# Nanobody substitutions against ferrous iron transport protein A

The target is ferrous iron transport protein A from Clostridia.

Target sequence: MPISMATVGTAYTIKKISGNTEVRSHLKSMGFNEGTEVKLITQLDGDVIIHVKESRVAINKDQARHILV

Starting nanobody, numbered sequentially along the chain: QVQLVESGGGLVQVGGSLRLSCVVSGSIFSSSTVGWYRQAPGKRREMVADILSNGNTNYAGSVKGRFTISRDNAKKTSYLQMNNVKPEDTGVYYCRLVSETFYWGQGTQVTVSS

Folding the sequences together gives this model.
Amino acid sequence: MPISMATVGTAYTIKKISGNTEVRSHLKSMGFNEGTEVKLITQLDGDVIIHVKESRVAINKDQARHILV
Amino acid sequence: QVQLVESGGGLVQVGGSLRLSCVVSGSIFSSSTVGWYRQAPGKRREMVADILSNGNTNYAGSVKGRFTISRDNAKKTSYLQMNNVKPEDTGVYYCRLVSETFYWGQGTQVTVSS
């Protein structure tokens, strides 16, 4: 399921990063890789805040749909 | 309580330079993404740059090569160095902290004059 549909505050392991090469490269630069643990912190209008690799990052929902847990 | 205070705005001539500062209090700064946004009159607020806790940076295409974002975790401060400024850089500049939600500063005005 996309991380945007995950339970807030629960840790999940990334199973797949989908999308084209540009999308995957951008997400990888922010710390999102297959096998990485993530936690959905907050859902906002159009954006999500995700805890990944000891960082809090924001991505829009179009990007978040490519992070499958 | 989280507070973000921007400073360093003002009047700058076309082709000039200006450095903005954003001081953060009341939050864990070192793990948060810091962003700079701007809003010109009649336009929506747009992203200018951000810097992740790992030091990775992103820039809007309109400012690449002219603006540099940085951070000093010991001072809980982010800087936006604006070089070779253009009239289209005029606007109110806001910093944003990504924590449990978005926190915004009150903004600092930058006016580019010819």

Every structure and binding effect here is computed, so however plausible it looks, it remains an unmeasured prediction.

## Across the three loops

The binder's S32 (CDR1) grazes target R56, its N58 (CDR2) grazes target H26, and its E100 (CDR3) makes a backbone hydrogen bond to target T42. Are S32A, N58Q and E100D together favourable or unfavourable for binding?

Favourable, by prediction, and this mutant becomes the parent. A32 and Q58 touch as lightly as their predecessors, while D100 only brushes target I41, T42, I49 and R56. These contacts do not explain the gain.

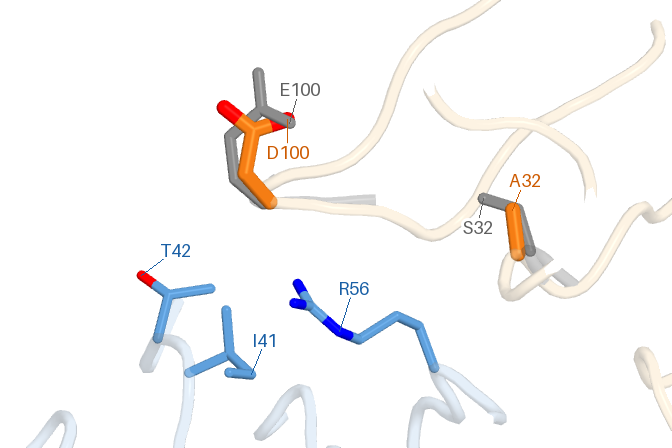
E100D and S32A beside target I41, T42 and R56, with old side chains gray, new ones orange and target residues blue. Dashes in these pictures mark polar contacts in a single prediction; only those that persist from model to model count as bonds in the text.

In CDR3, S99 lies lightly against target I41, I49 and R56. Does S99Y cost us anything in binding?

No, it gains predicted binding, and Y99 joins the parent. The tyrosine packs against target R56 and makes a backbone hydrogen bond to it. An aromatic ring probably suits this spot because it offers arginine's long side chain a broad surface that serine lacks.

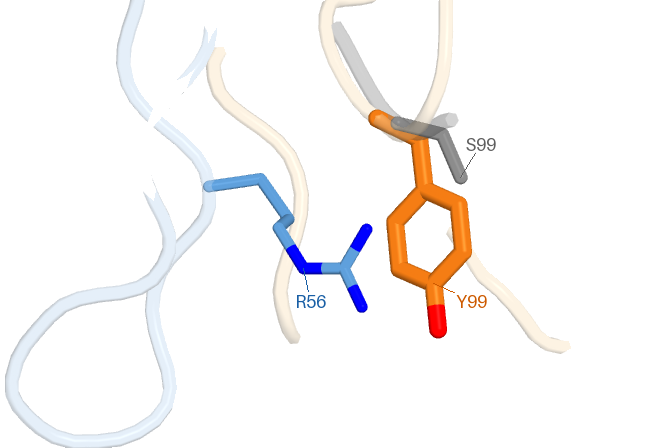
S99Y beside target R56.

## CDR2 and the target helix

The binder's L52 rests on target M30, in a helix, and V57, in a strand. Does L52T reduce binding?

No, predicted binding holds about level, and the parent keeps leucine. T52 only skims target S55 and V57, but binder N54 gains a hydrogen bond to the backbone of target K53. That bond may offset the lost hydrophobic packing.

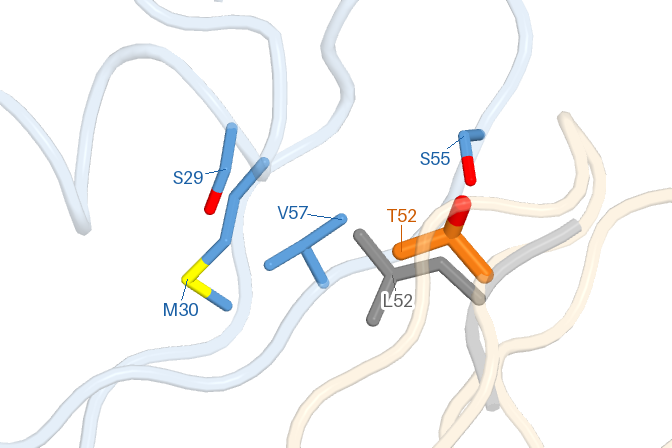
L52T among target S29, M30, S55 and V57.

Near L52, the binder's N56 hydrogen-bonds to the backbone of target S29. Is the pair L52Y and N56Y favourable or unfavourable?

Strongly unfavourable in the model, so neither is kept. Y52 still packs on target M30 and V57, and Y56 both packs on and hydrogen-bonds to S29. However, binder V98 loses its packing on V57. Two large rings may crowd this region and displace CDR3.

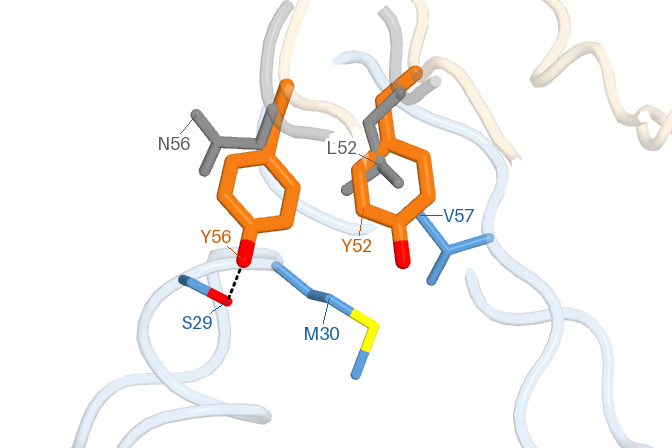
L52Y and N56Y with target S29, M30 and V57.

## CDR3 and CDR1 along the target strands

In CDR3, R96 has no steady target contact, Y99 lies against target R56, and F102 covers target L44, I49 and A58. Do R96K, Y99Q and F102V cost us any binding?

Yes, a great deal of predicted binding is lost, and the parent stays. The model cannot place this mutant reliably, so there are no new contacts to read. Removing both aromatic rings plausibly strips away much of the packing surface, though R96K could also contribute.

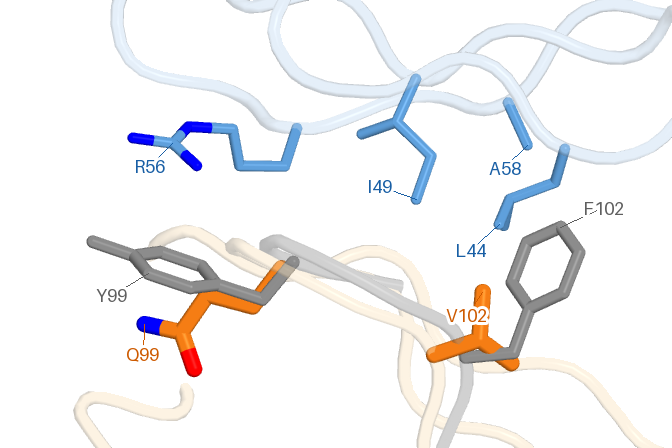
F102V and Y99Q laid onto the parent's pose, near target L44, I49, R56 and A58.

Suppose R96 stays, and only the ring on target R56 and the ring on the hydrophobic patch change. Do Y99L and F102Q reduce binding?

Yes, the prediction falls sharply, and both are dropped. Again no dependable pose emerges. Leucine lacks tyrosine's flat face, and glutamine would bring a polar amide to a greasy surface; either could be responsible.

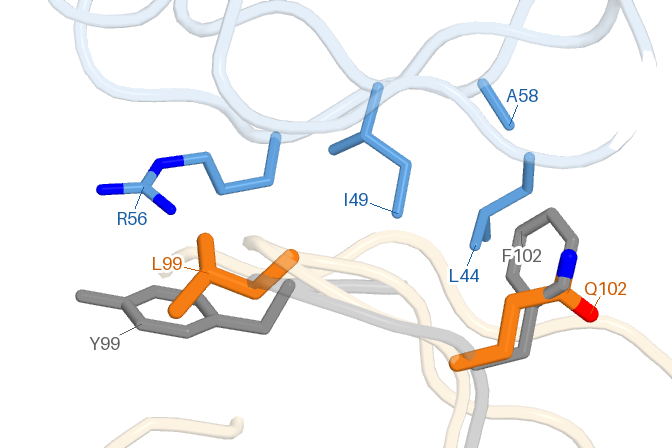
F102Q and Y99L overlaid on the parent's pose, with target L44, I49, R56 and A58.

The binder's S31 pairs backbone to backbone with target R56, L52 contacts target M30 and V57, and V98 nestles against target I49, V57 and A58. Are S31D, L52I and V98Q favourable or unfavourable?

They are predicted to be very unfavourable and are left behind. The mutant's position on the target is uncertain. V98Q is a natural suspect, since it puts a longer, polar side chain among hydrophobic neighbours, but it is not tested alone.

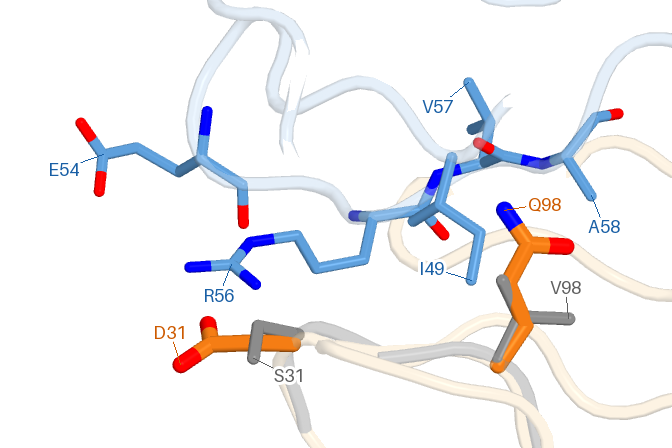
V98Q and S31D set onto the parent's pose, near target I49, E54, R56, V57 and A58.

In CDR1, T33 hydrogen-bonds to the backbone of target R56, partly through its own backbone, while V98 in CDR3 meets target I49, V57 and A58. Do the conservative substitutions T33S and V98I cost us anything?

Yes, the computed loss is large, and the parent is unchanged. S33 keeps the hydrogen bonds and I98 keeps the same neighbours, so the contacts offer no explanation. Perhaps the fit is tight enough for a methyl group, removed or added, to matter.

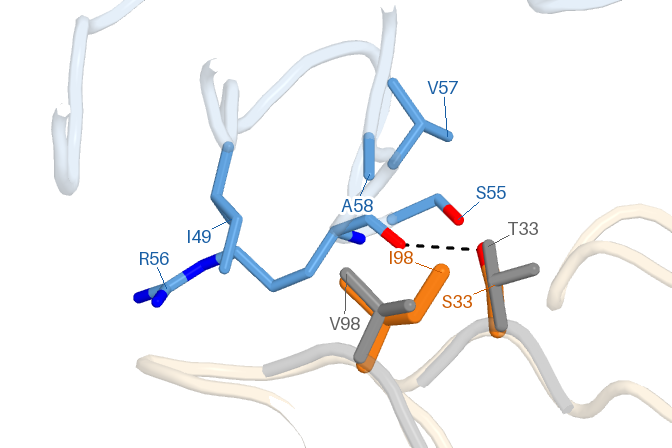
V98I and T33S with target I49, S55, R56, V57 and A58.

Besides T33's bonds to target R56, the current parent shows a backbone hydrogen bond from D100 to target T42. Do T33R and D100R reduce binding?

Yes, severely according to the model, which finds no convincing pose; neither is retained. Both substitutions bring long, positively charged side chains near target R56, so repulsion and crowding are reasonable guesses.

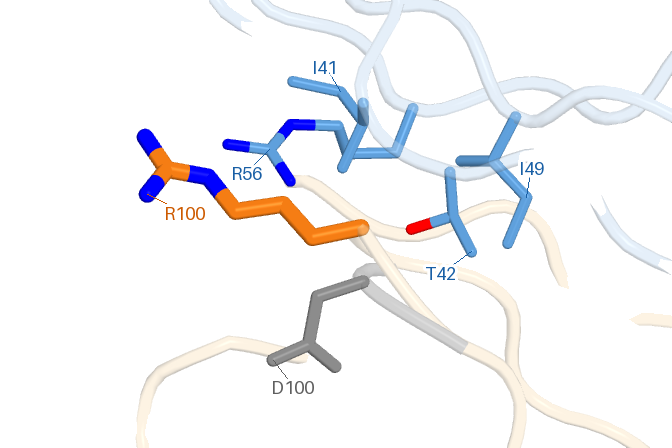
D100R superimposed on the parent's pose, beside target I41, T42, I49 and R56.

Return to three binder residues that pack: L52 on target M30 and V57, Y99 on R56, and F102 on L44, I49 and A58. Are L52T, Y99R and F102W favourable or unfavourable?

Unfavourable in the prediction, so the parent stands. W102 spreads further, adding target T42, D47 and V48, while T52 makes only slight contact. Binder Q58 gains packing on target M30 and V98 on target R56, but N56 loses its bond to target S29. R99 keeps the backbone bond yet puts a positive charge beside target R56. With L52T about neutral alone, that repulsion is a likely culprit, though tryptophan is not cleared.

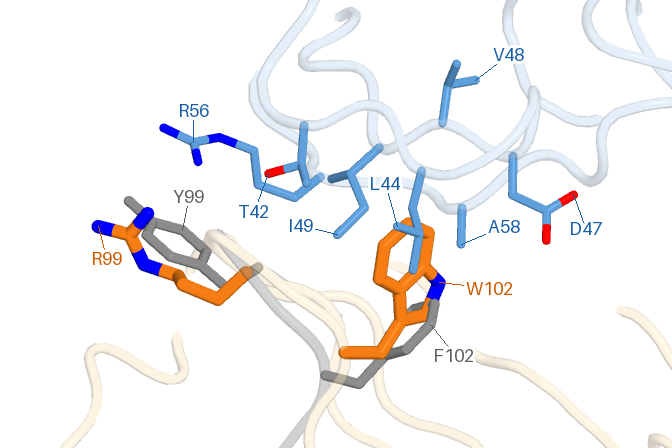
F102W and Y99R with target T42, L44, D47, V48, I49, R56 and A58.

T33 bonds to target R56, D100 bonds to target T42, and F102 sits on the L44, I49 and A58 patch. Do T33S, D100F and F102Y cost us binding?

Yes, modelled binding drops steeply, and all three are discarded. No trustworthy pose is found. A bulky ring at 100 or a hydroxyl on the hydrophobic patch might fit poorly. T33S also appears in an earlier large loss, but never by itself.

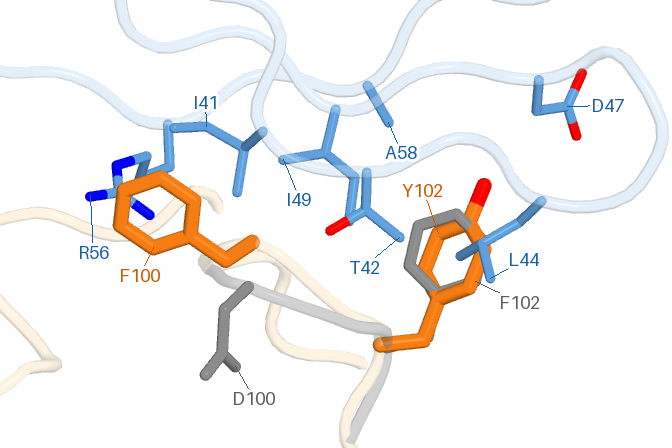
D100F and F102Y placed on the parent's pose, near target I41, T42, L44, D47, I49, R56 and A58.

## Around the target's E54 loop and S29

The binder's S31 pairs with the backbone of target R56, and its N56 bonds to the backbone of target S29. Do S31E and N56T reduce binding?

No, they increase predicted binding, and this mutant is the new parent. Both hydrogen bonds survive, while E31 adds packing on target E54 and T56 adds packing on S29. Glutamate's reach and threonine's methyl group may enlarge the contact surface without disturbing those bonds. We cannot say which matters more.

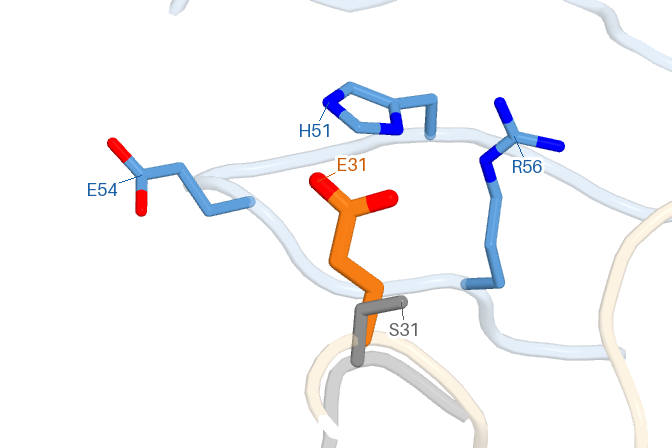
S31E beside target H51, E54 and R56.

In CDR2, S53 hydrogen-bonds to target S55, and N54 brushes target S29, M30 and S55; in CDR3, Y99 leans on target R56. Are S53I, N54H and Y99L favourable or unfavourable?

Heavily unfavourable, as computed, and none is carried forward. I53 packs on S55 without the hydrogen bond, H54 grazes target K53 and S55, and L99 keeps its backbone bond but loses the packing. Binder E31 leaves target E54 and forms a salt bridge with R56, V98 gains packing on R56, and T56 loses its bond to S29. The new contacts apparently cannot make up for the old ones.

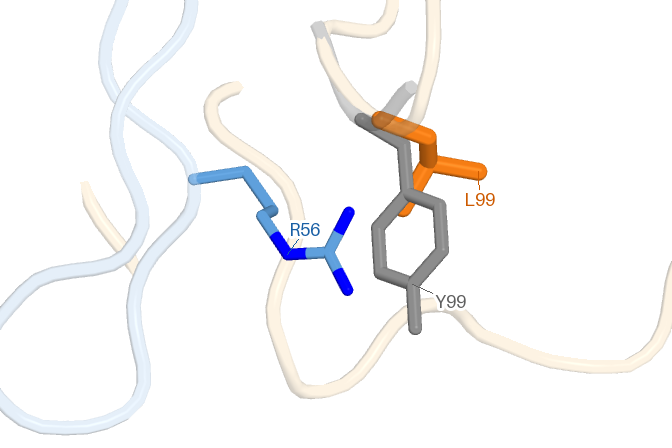
Y99L next to target R56.

The binder's E31 touches target E54 and pairs with the R56 backbone, while T101 in CDR3 just reaches target L44 and I49. Do E31R and T101N cost us anything?

Yes, much of the predicted binding goes, so the parent remains. N101 touches as lightly as threonine, but R31 now only grazes R56. Binder T33 loses its backbone pairing with R56 and T56 its bond to S29, although binder S53 and Q58 gain hydrogen bonds to the E54 backbone and S29, respectively. A positive charge near target R56 may push CDR1 out of alignment.

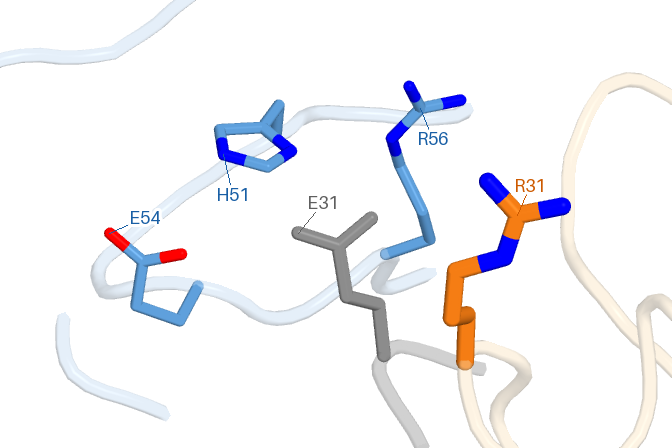
E31R with target H51, E54 and R56.

Next to E31 and its contacts with target E54 and R56, the binder's A32 lightly touches R56. Do E31L and A32I reduce binding?

Yes, the expected reduction is large, and the parent keeps both residues. The model settles on no reliable pose. Branched isoleucine might be too bulky between positions 31 and 33, whose backbones both pair with the target.

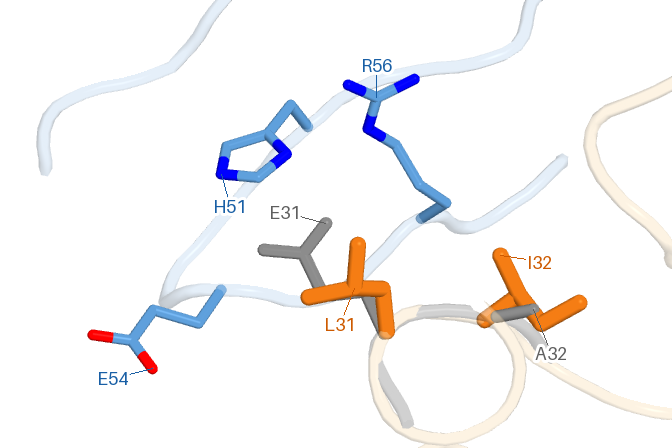
E31L and A32I mapped onto the parent's pose, near target H51, E54 and R56.

Now leave A32 alone and change E31, on target E54 and R56, together with binder Q58, which brushes target H26 and M30. Are E31L and Q58N favourable or unfavourable?

Unfavourable by prediction, though less so than the previous pair, and neither is adopted. L31 preserves the packing and backbone bond, binder S53 gains a bond to the E54 backbone, and N58 has no steady contact. Losing the negative charge near target R56, or glutamine's reach toward the helix, could account for the decline. Since leucine permits a pose here, A32I looks more suspect in the previous mutant.

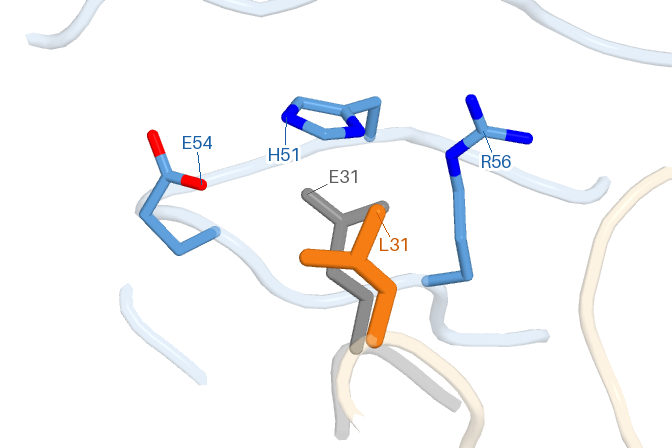
E31L beside target H51, E54 and R56.

## The whole interface

The best design carries S31E, S32A, N56T, N58Q, S99Y and E100D. It is predicted to bind far better than the starting nanobody, with moderate confidence in the modelled interface.

Its sequence: QVQLVESGGGLVQVGGSLRLSCVVSGSIFSEATVGWYRQAPGKRREMVADILSNGTTQYAGSVKGRFTISRDNAKKTSYLQMNNVKPEDTGVYYCRLVYDTFYWGQGTQVTVSS

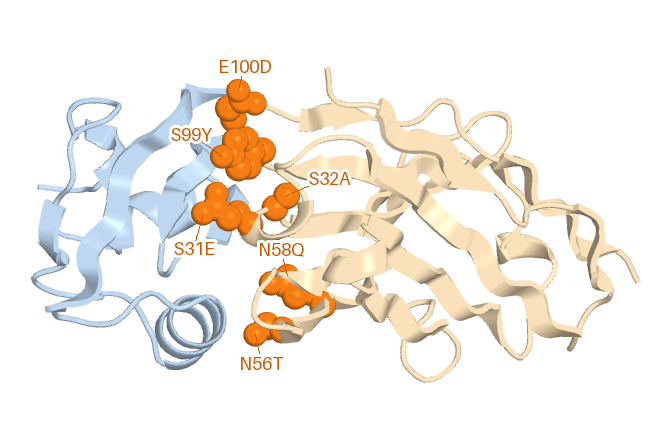
The final complex, with the target pale blue, the binder pale orange and side chains that differ from the start shown as orange spheres.

So what does this target want? The predictions favour a binder that grips the strand around target R56, with backbone hydrogen bonds from binder positions 31, 33 and 99 and an aromatic ring at 99. Tyrosine there is the only gain traced to a single substitution; most other preferences are inferred from combinations.

The hydrophobic surface of target L44, I49, V57 and A58 appears best served by a compact valine at binder 98 and phenylalanine at 102, with D100 bonding to target T42 through its backbone. In CDR1, the models favour glutamate at 31, a small residue at 32 and threonine at 33. In CDR2, they favour hydroxyl-bearing S53 and T56 for target S55 and S29, and accept leucine or threonine at 52.

The predictions argue against positive charge near target R56, polar replacements on the hydrophobic patch, and added bulk at binder 32 or at 52 and 56 together. Even conservative substitutions at 33 and 98 call for caution.